A binder for this site on the hemerythrin-like metal-binding protein from Thermoanaerobacter faced a mostly helical surface where greasy side chains lay among polar and charged ones. Covering the former is generally favorable, but burying the latter without partners is costly. All structures and outcomes here came from computation, and binding was never measured.

Target sequence: MKWTESLSVGNDYIDEQHKEWIRRINDLLEAYNQKRGKEKVGEAMEFVKEYTVTHFGAEQELMKKYKYPEYEIHKQIHDNFIKEVNELDEKIKKEGPTLTNLMTVNRTLVDWVLNHISKVDKKLGEYIKSQM

Starting minibinder, the first baseline: GLEEIEKKAEKIVEKYKKKFEKKRKKGFTFIFELYVDFYPDLNLLALQVGVALRNDENKQEQTILLTEIIEFPEGSEDYADELKEKLQKVLKEQ

Predicted structure:
């Protein structure tokens, strides 16, 4: 997954966090593709999960700062994704890295991140700009 | 659009399933997964393909192909050639 200017939400703070998030997701996907040991794959997954929580927290603080009207809906979208990622991680731990499980994680992460940035976070970025 | 691209990618995978079946060893099964999606706001086609070999007795899998998610501009036909290239390479290794 590559950063391009089409992913910009018009806010440098958010954009820099999206770049870091994408970098960590790419590291996880590479760890799966190179068939690294279970421990290294687990570390990469925890790196993604940690940053996802950090990034969502930072976005939600911005929403509070600017009194974003869609805060509750946006937060629910974040909470649902964290739950989904945790469930996928637990499934891989239980069943092992089957092809189906690995592709489900990759698809879920990439699909969600691209759709969330391009549709949901762009609305937030536009709102913040309108308040400045 | 996406339905046509998805059908074309699926047809390519089905052709390779038949080729892999000719190389299948007793007690093992080839598993195929295909992901295709379109992100119109980003002008982006995404494709991923995977192949695994499953031991039928104990159900354990060994992944033998898992591509990165490969990104193409909208309207690109390169996805079909890339898909064939990835599958053909793994087929020759069997």
């Amino acid at each position: 997954m590559k950063w391009t200017e089409s992913l910009s939400v018009g806010n440098d703070y958010i954009d820099e966090q999206h770049k870091e998030w994408i970098r960590r997701i790419n590291d996880l996907l590479e760890a799966y593709n190179q068939k690294r040991g279970k421990e290294k794959v687990g570390e990469a997954m925890e790196f993604v999960k940690e940053y996802t929580v950090t990034h969502f927290g930072a976005e939600q603080e911005l929403m509070k700062k600017y009194k974003y009207p869609e805060y509750e809906i946006h937060k629910q979208i974040h909470d649902n994704f964290i739950k989904e990622v945790n469930e996928l991680d637990e499934k891989i731990k239980k069943e092992g890295p089957t092809l189906t499980n690995l592709m489900t994680v990759n698809r879920t992460l990439v699909d969600w991140v691209l759709n969330h940035i391009s549709k949901v976070d762009k609305k937030l970025g536009e709102y913040i700009k309108s308040q400045m | 659009g996406l339905e046509e691209i998805e059908k074309k990618a699926e047809k390519i995978v089905e052709k390779y399933k038949k080729k892999f079946e000719k190389k299948r060893k007793k007690g093992f099964t080839f598993i195929f997964e295909l992901y295709v999606d379109f992100y119109p706001d980003l002008n982006l086609l995404a494709l991923q393909v995977g192949v695994a070999l499953r031991n039928d007795e104990n159900k354990q899998e060994q992944t033998i192909l898992l591509t990165e998610i490969i990104e193409f501009p909208e309207g690109s036909e390169d996805y079909a050639d890339e898909l064939k290239e990835k599958l053909q390479k793994v087929l020759k290794e069997q």

## Mutant 1

The binder substitutions L42F, E61K and L65N were predicted to weaken binding greatly. Originally, loop residue L42 lay against target S6, L7, L114 and S118. On strand 3, E61 hydrogen-bonded to the target's L99 backbone, while L65 grazed L99. The mutant had no reliable pose, leaving the cause unresolved.

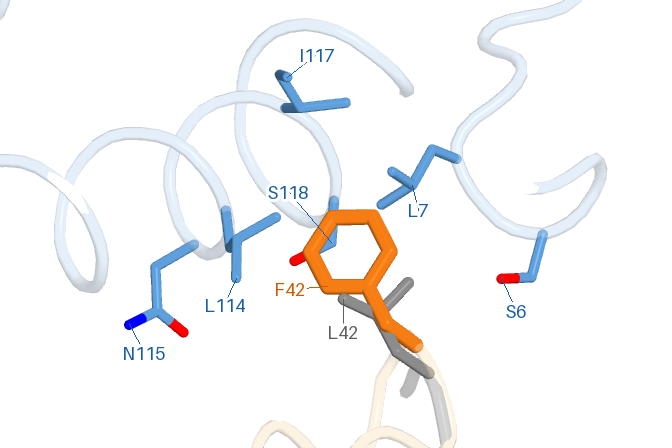
L42F near target S6, L7, L114 and S118, with the old side chain gray, the new one orange and the target blue. Only one of the repeated predictions is pictured each time, with dashes for its possible hydrogen bonds; the discussion ignores those that don't recur across predictions.

## Mutant 2

With D37I and Y39R on strand 1, predicted affinity was far lower. D37 had sat near the like-charged target D111, while Y39 hydrogen-bonded to D111 and covered L114 and N115. Removing an acid and adding a base might seem to suit D111, yet the model could not place this mutant convincingly.

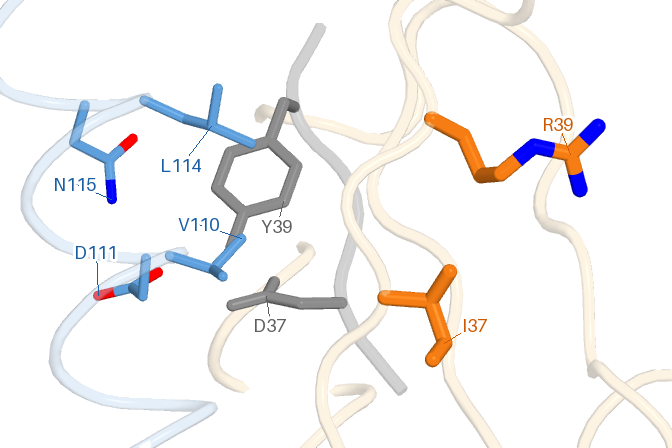
D37I and Y39R laid onto the earlier pose, near target D111, L114 and N115.

## Mutant 3

Y35N and T63M gave a design expected to be a stronger binder, which became the baseline. On strand 1, N35 kept tyrosine's contact with target R107 and added a hydrogen bond. On strand 3, M63 traded a backbone hydrogen bond with target K35 for packing against T98, L99 and L102, a natural setting for a flexible, nonpolar chain. Binder D37 also formed a salt bridge with R107 and escaped its repulsion with D111. Either substitution could have driven the gain.

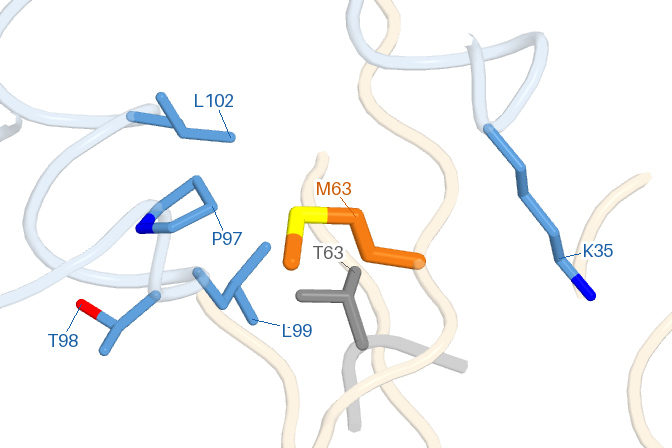
T63M beside target K35, T98, L99 and L102.

## Mutant 4

Y39W with Q62N was predicted to impair binding. Tryptophan still covered target D111, L114 and N115 but lost the hydrogen bond to D111, and binder D37 again sat near that acid. Position 62 kept its contact with target K35, so the missing tyrosine hydroxyl seemed the likelier cause.

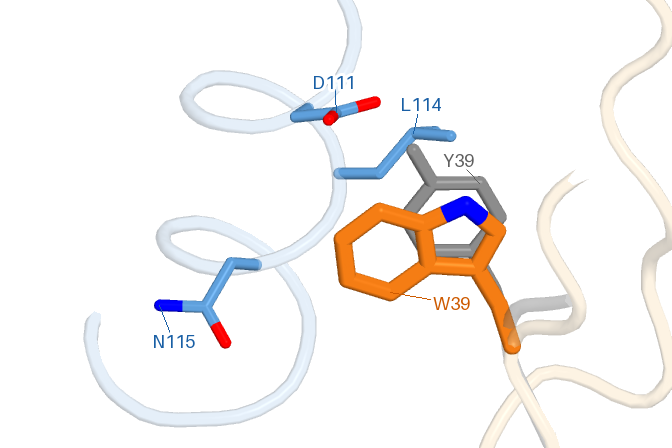
Y39W beside target D111, L114 and N115.

## Mutant 5

Carrying I5V and Y79F, the binder was predicted to bind more tightly, and both were kept. These helix positions made no lasting target contact before or after, and binder E61 lost its packing against target T98. The contacts did not explain the improvement.

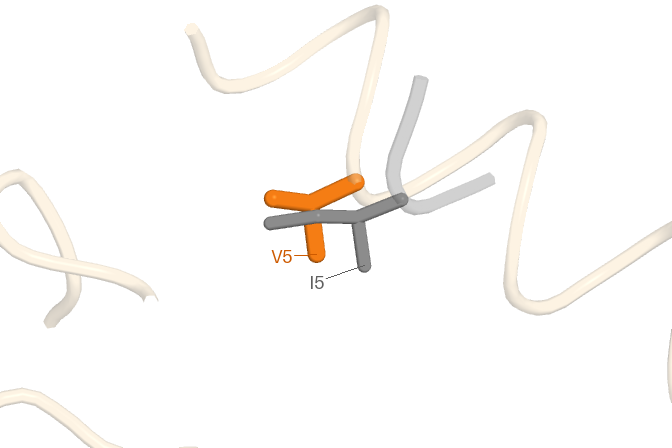
I5V, with no target residue close enough to draw.

## Mutant 6

E33S and Q48K were predicted to weaken binding severely, and no dependable pose emerged. Binder E33, on strand 1, had hydrogen-bonded to target T100 and touched M103. Q48, on strand 2, had bonded to the target's N106 backbone and rested against R107. Serine may have been too short, and lysine may have repelled the arginine.

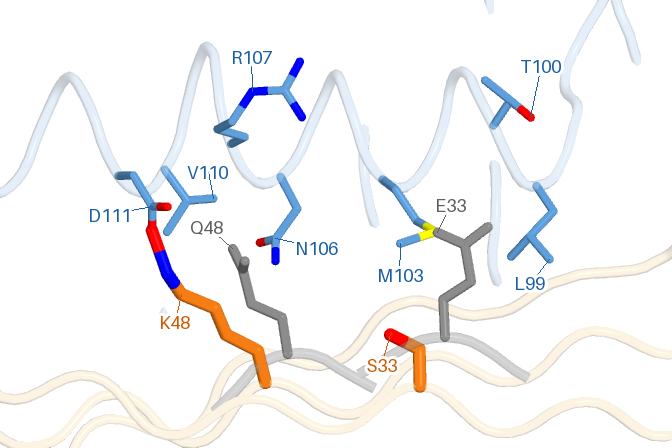
E33S and Q48K with target T100, M103, N106 and R107.

## Mutant 7

Predicted affinity was lower for N35Q, L42I and L65K. In the baseline, binder L65 by now nestled among target L29, Y32, L99, L102 and M103, with a backbone hydrogen bond to N33. Lysine touched only N33, and the pose shifted, suggesting that a charge suited this greasy patch poorly. Binder Q35 still met target R107, while I42 exchanged target S118 for S6.

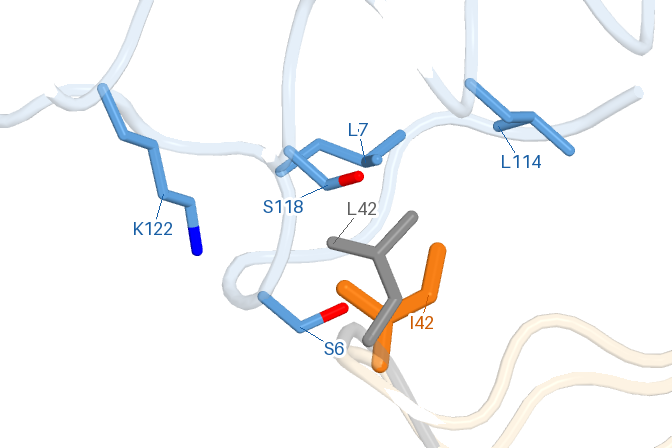
L42I near target S6, L7, L114 and S118.

## Mutant 8

L34G, E61M and L65H made what was expected to be a much weaker binder. Histidine hydrogen-bonded to target N106 but, of leucine's hydrophobic partners, kept only L102. M61 lost the bond to the target's L99 backbone. Position 34 barely reached the target either way, though glycine may have loosened strand 1.

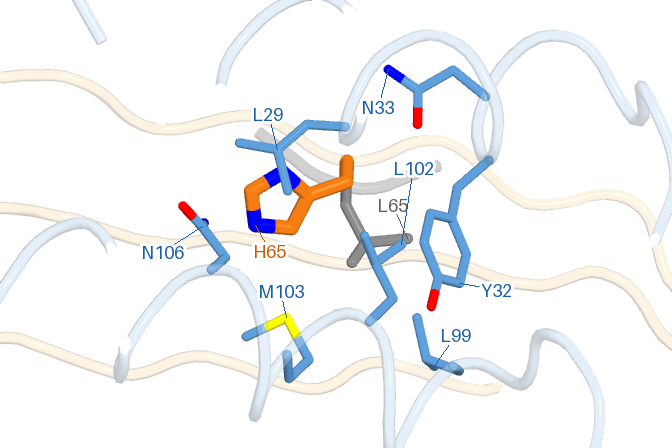
L65H among target L29, Y32, L99, L102, M103 and N106.

## Mutant 9

Q48M, L66I and T67Y were predicted to impair binding heavily. M48 packed against target M103, N106 and R107 but gave up the bond to N106's backbone. On strand 3, Y67 kept touching target V110 while losing threonine's hydrogen bond to N106, and I66 lost leucine's faint contacts. Leaving N106 without these polar partners may have contributed.

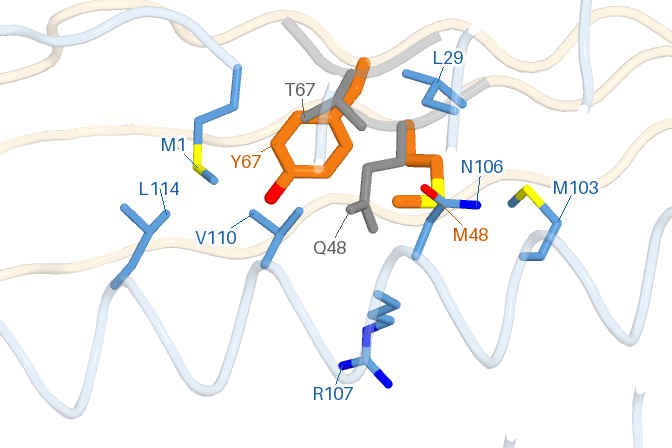
Q48M and T67Y with target M103, N106, R107 and V110.

## Mutant 10

With Y39K and G50I, the design was predicted to bind far more weakly. K39 formed a salt bridge with target D111 but no longer covered L114 and N115. On strand 2, I50 pressed against target L99 and L102, where glycine had hardly touched the surface. The pose moved and binder E33 left target T100, so added bulk or the lost ring may have unseated the sheet.

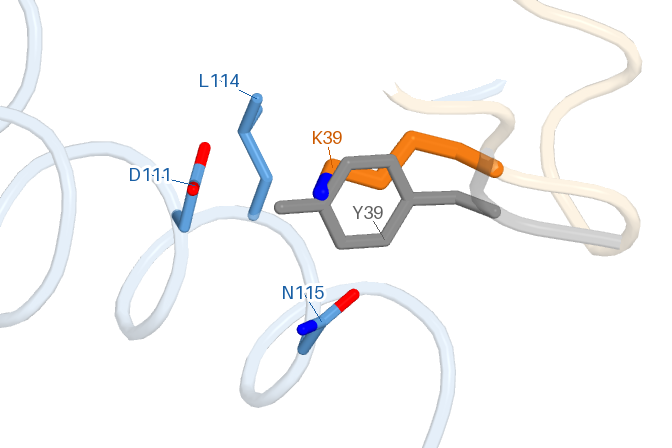
Y39K beside target D111, L114 and N115.

## Mutant 11

Q48E and E61D lowered predicted affinity. E48 remained against target R107 without forming a salt bridge and lost the bond to N106's backbone, plausibly because a carboxylate cannot donate a hydrogen bond. The shorter D61 lost its bond to the target's L99 backbone.

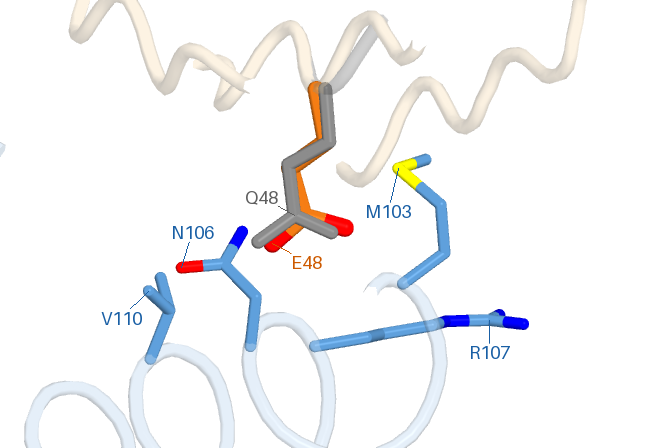
Q48E near target M103, N106, R107 and V110.

## Mutant 12

N35Y, Q48E and F79Y were predicted to weaken binding. Binder Y35 touched target M103 as well as R107, but E48 again lost the N106 bond, and binder E33 stopped packing against target T100 and M103. Position 79 stayed off the interface. Because two substitutions restored starting residues, glutamate's own effect remained unclear.

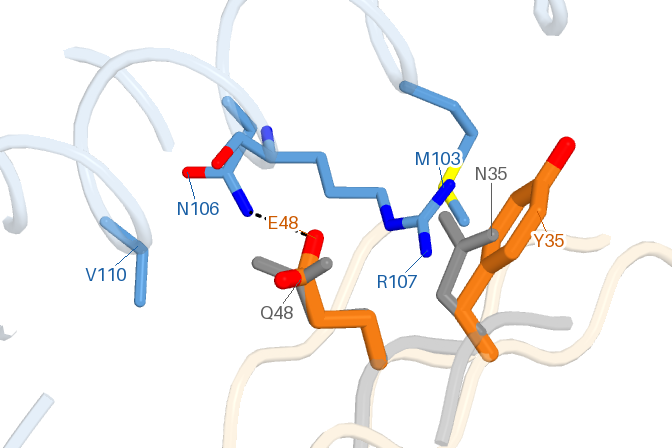
N35Y and Q48E near target M103, N106 and R107.

## Mutant 13

For V49T and I69D, predicted affinity was much lower. Binder I69, on strand 3, had touched target M1, whereas aspartate made no steady contact. Position 49 only brushed target M103 in either form. Binder L65 also lost target L29 and L99, hinting that the damage spread along the strand.

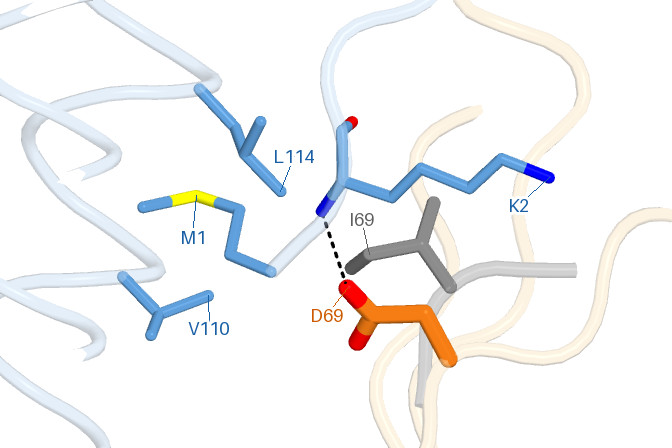
I69D near target M1, V110 and L114.

## Mutant 14

L2F, Q48F and K92E were predicted to strengthen binding and formed the next baseline. F48 gave up the bond to the target's N106 backbone but packed against R107 and V110. An aromatic face can suit both arginine and valine, perhaps offering compensation that methionine and glutamate had not. Binder N35 regained its hydrogen bond to R107, although D37 again approached target D111. Helix positions 2 and 92 made no steady contact, but their contribution could not be excluded.

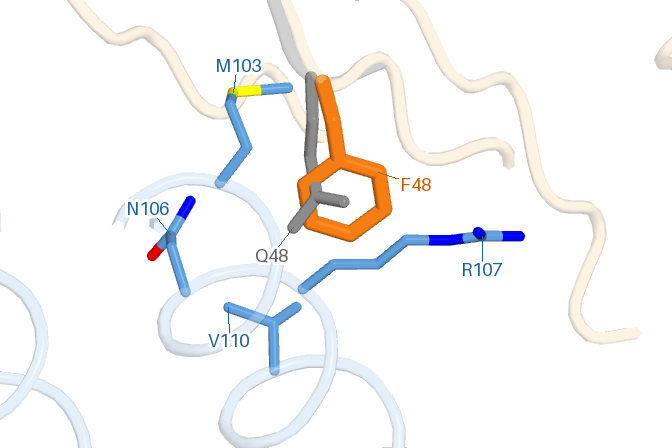
Q48F beside target M103, N106, R107 and V110.

## Mutant 15

E68D and K84E yielded a design expected to be a weaker binder. Neither position, on strand 3 and helix 2 respectively, held a target contact before or after. Some contacts formed elsewhere, while binder N35 lost its bond to target R107 and L65 left target L99. Any effect was apparently indirect.

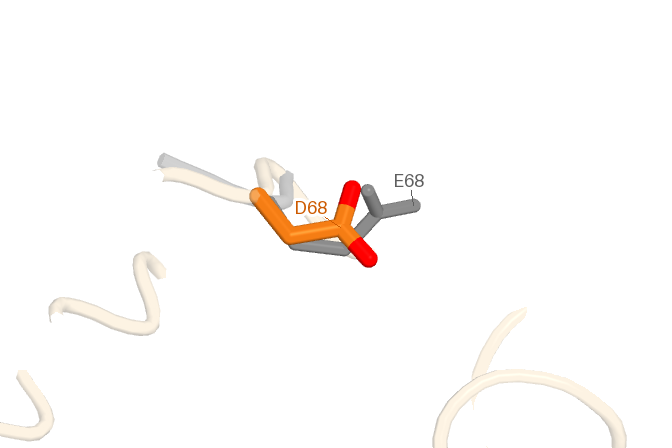
E68D, with no target residue close enough to draw.

## Mutant 16

I64K with L65H was predicted to impair binding drastically, leaving no credible pose. Binder I64 had only skimmed target N33, whereas L65 had engaged L29, L99, L102 and M103. Losing that hydrophobic packing was the more plausible explanation.

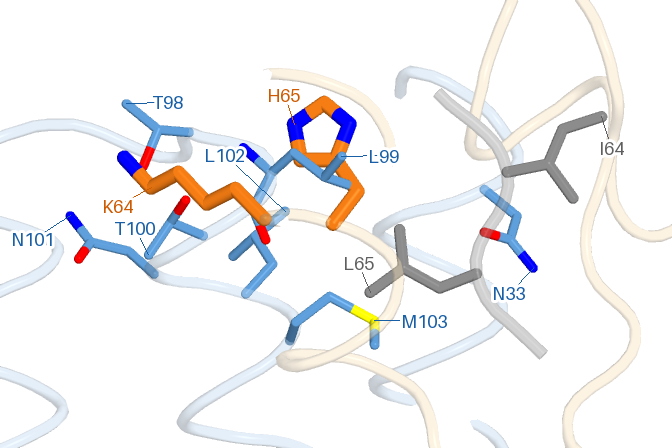
I64K and L65H laid onto the earlier pose, near target N33, L99, L102 and M103.

## Mutant 17

With A52F and L65Q, the mutant was predicted to bind much more weakly. Q65 hydrogen-bonded to the target's L102 backbone but lost L29 and L99. On strand 2, F52 packed against target L99, which alanine had barely reached, while binder I31 and E61 lost their hold on it. Both crowding and added polarity could have contributed.

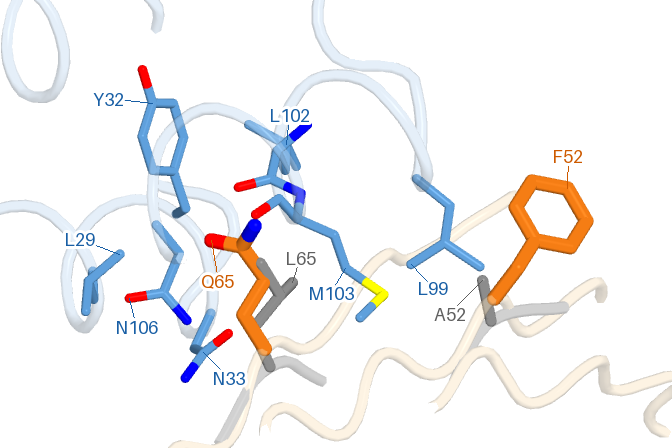
A52F and L65Q with target L29, L99, L102 and M103.

## Mutant 18

E33V and D41N were predicted to weaken binding. Valine kept contact with target M103 but lost L99, T100 and the hydrogen bond to T100. Loop position 41 stayed marginal to target S118 and K119, so the loss of glutamate's reach and polar tip seemed the likelier cause.

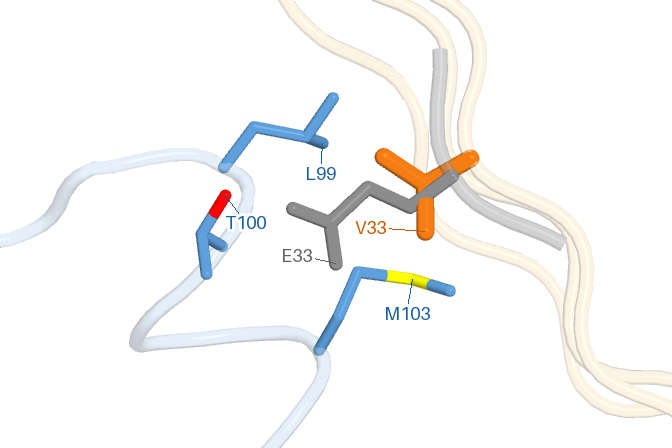
E33V beside target L99, T100 and M103.

## What the predictions favored

Mutant 14 was the best overall and was expected to bind far more tightly than the start, with a confidently modelled interface. It carried L2F, I5V, Y35N, Q48F, T63M, Y79F and K92E.

Final sequence: GFEEVEKKAEKIVEKYKKKFEKKRKKGFTFIFELNVDFYPDLNLLALFVGVALRNDENKQEQMILLTEIIEFPEGSEDFADELKEKLQKVLEEQ

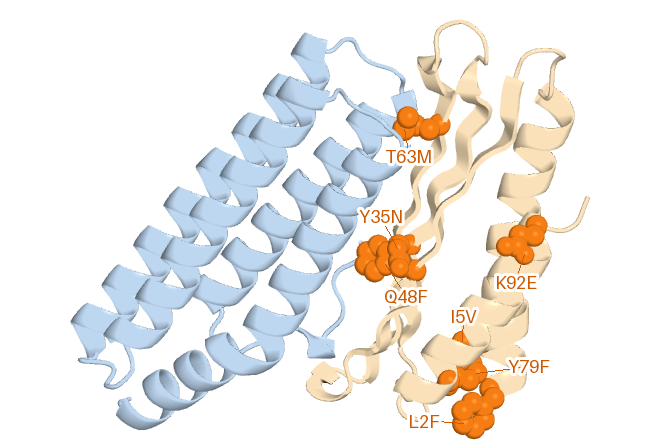
The final complex, with the target pale blue, the binder pale orange and side chains differing from the start as orange spheres.

Since substitutions always came in groups, preferences at single positions remained inferences. The predictions favored nonpolar side chains over the target's L29, L99, L102 and M103 patch, supplied chiefly by binder M63 and L65, with L42 covering target L7 and L114 and I69 touching M1. Around target R107, they favored an aromatic F48, a small hydrogen-bonding N35 and an acidic D37. Binder Y39 offered both a ring for target L114 and a hydroxyl for D111, while binder E33, E61 and T67 supplied hydrogen bonds to target T100, the L99 backbone and N106, respectively.

The predictions disfavored designs with polar or charged residues at binder position 65, charges at 48 or 69, shorter side chains at 33, added bulk at 50 or 52, or replacements for Y39, even one that formed a salt bridge.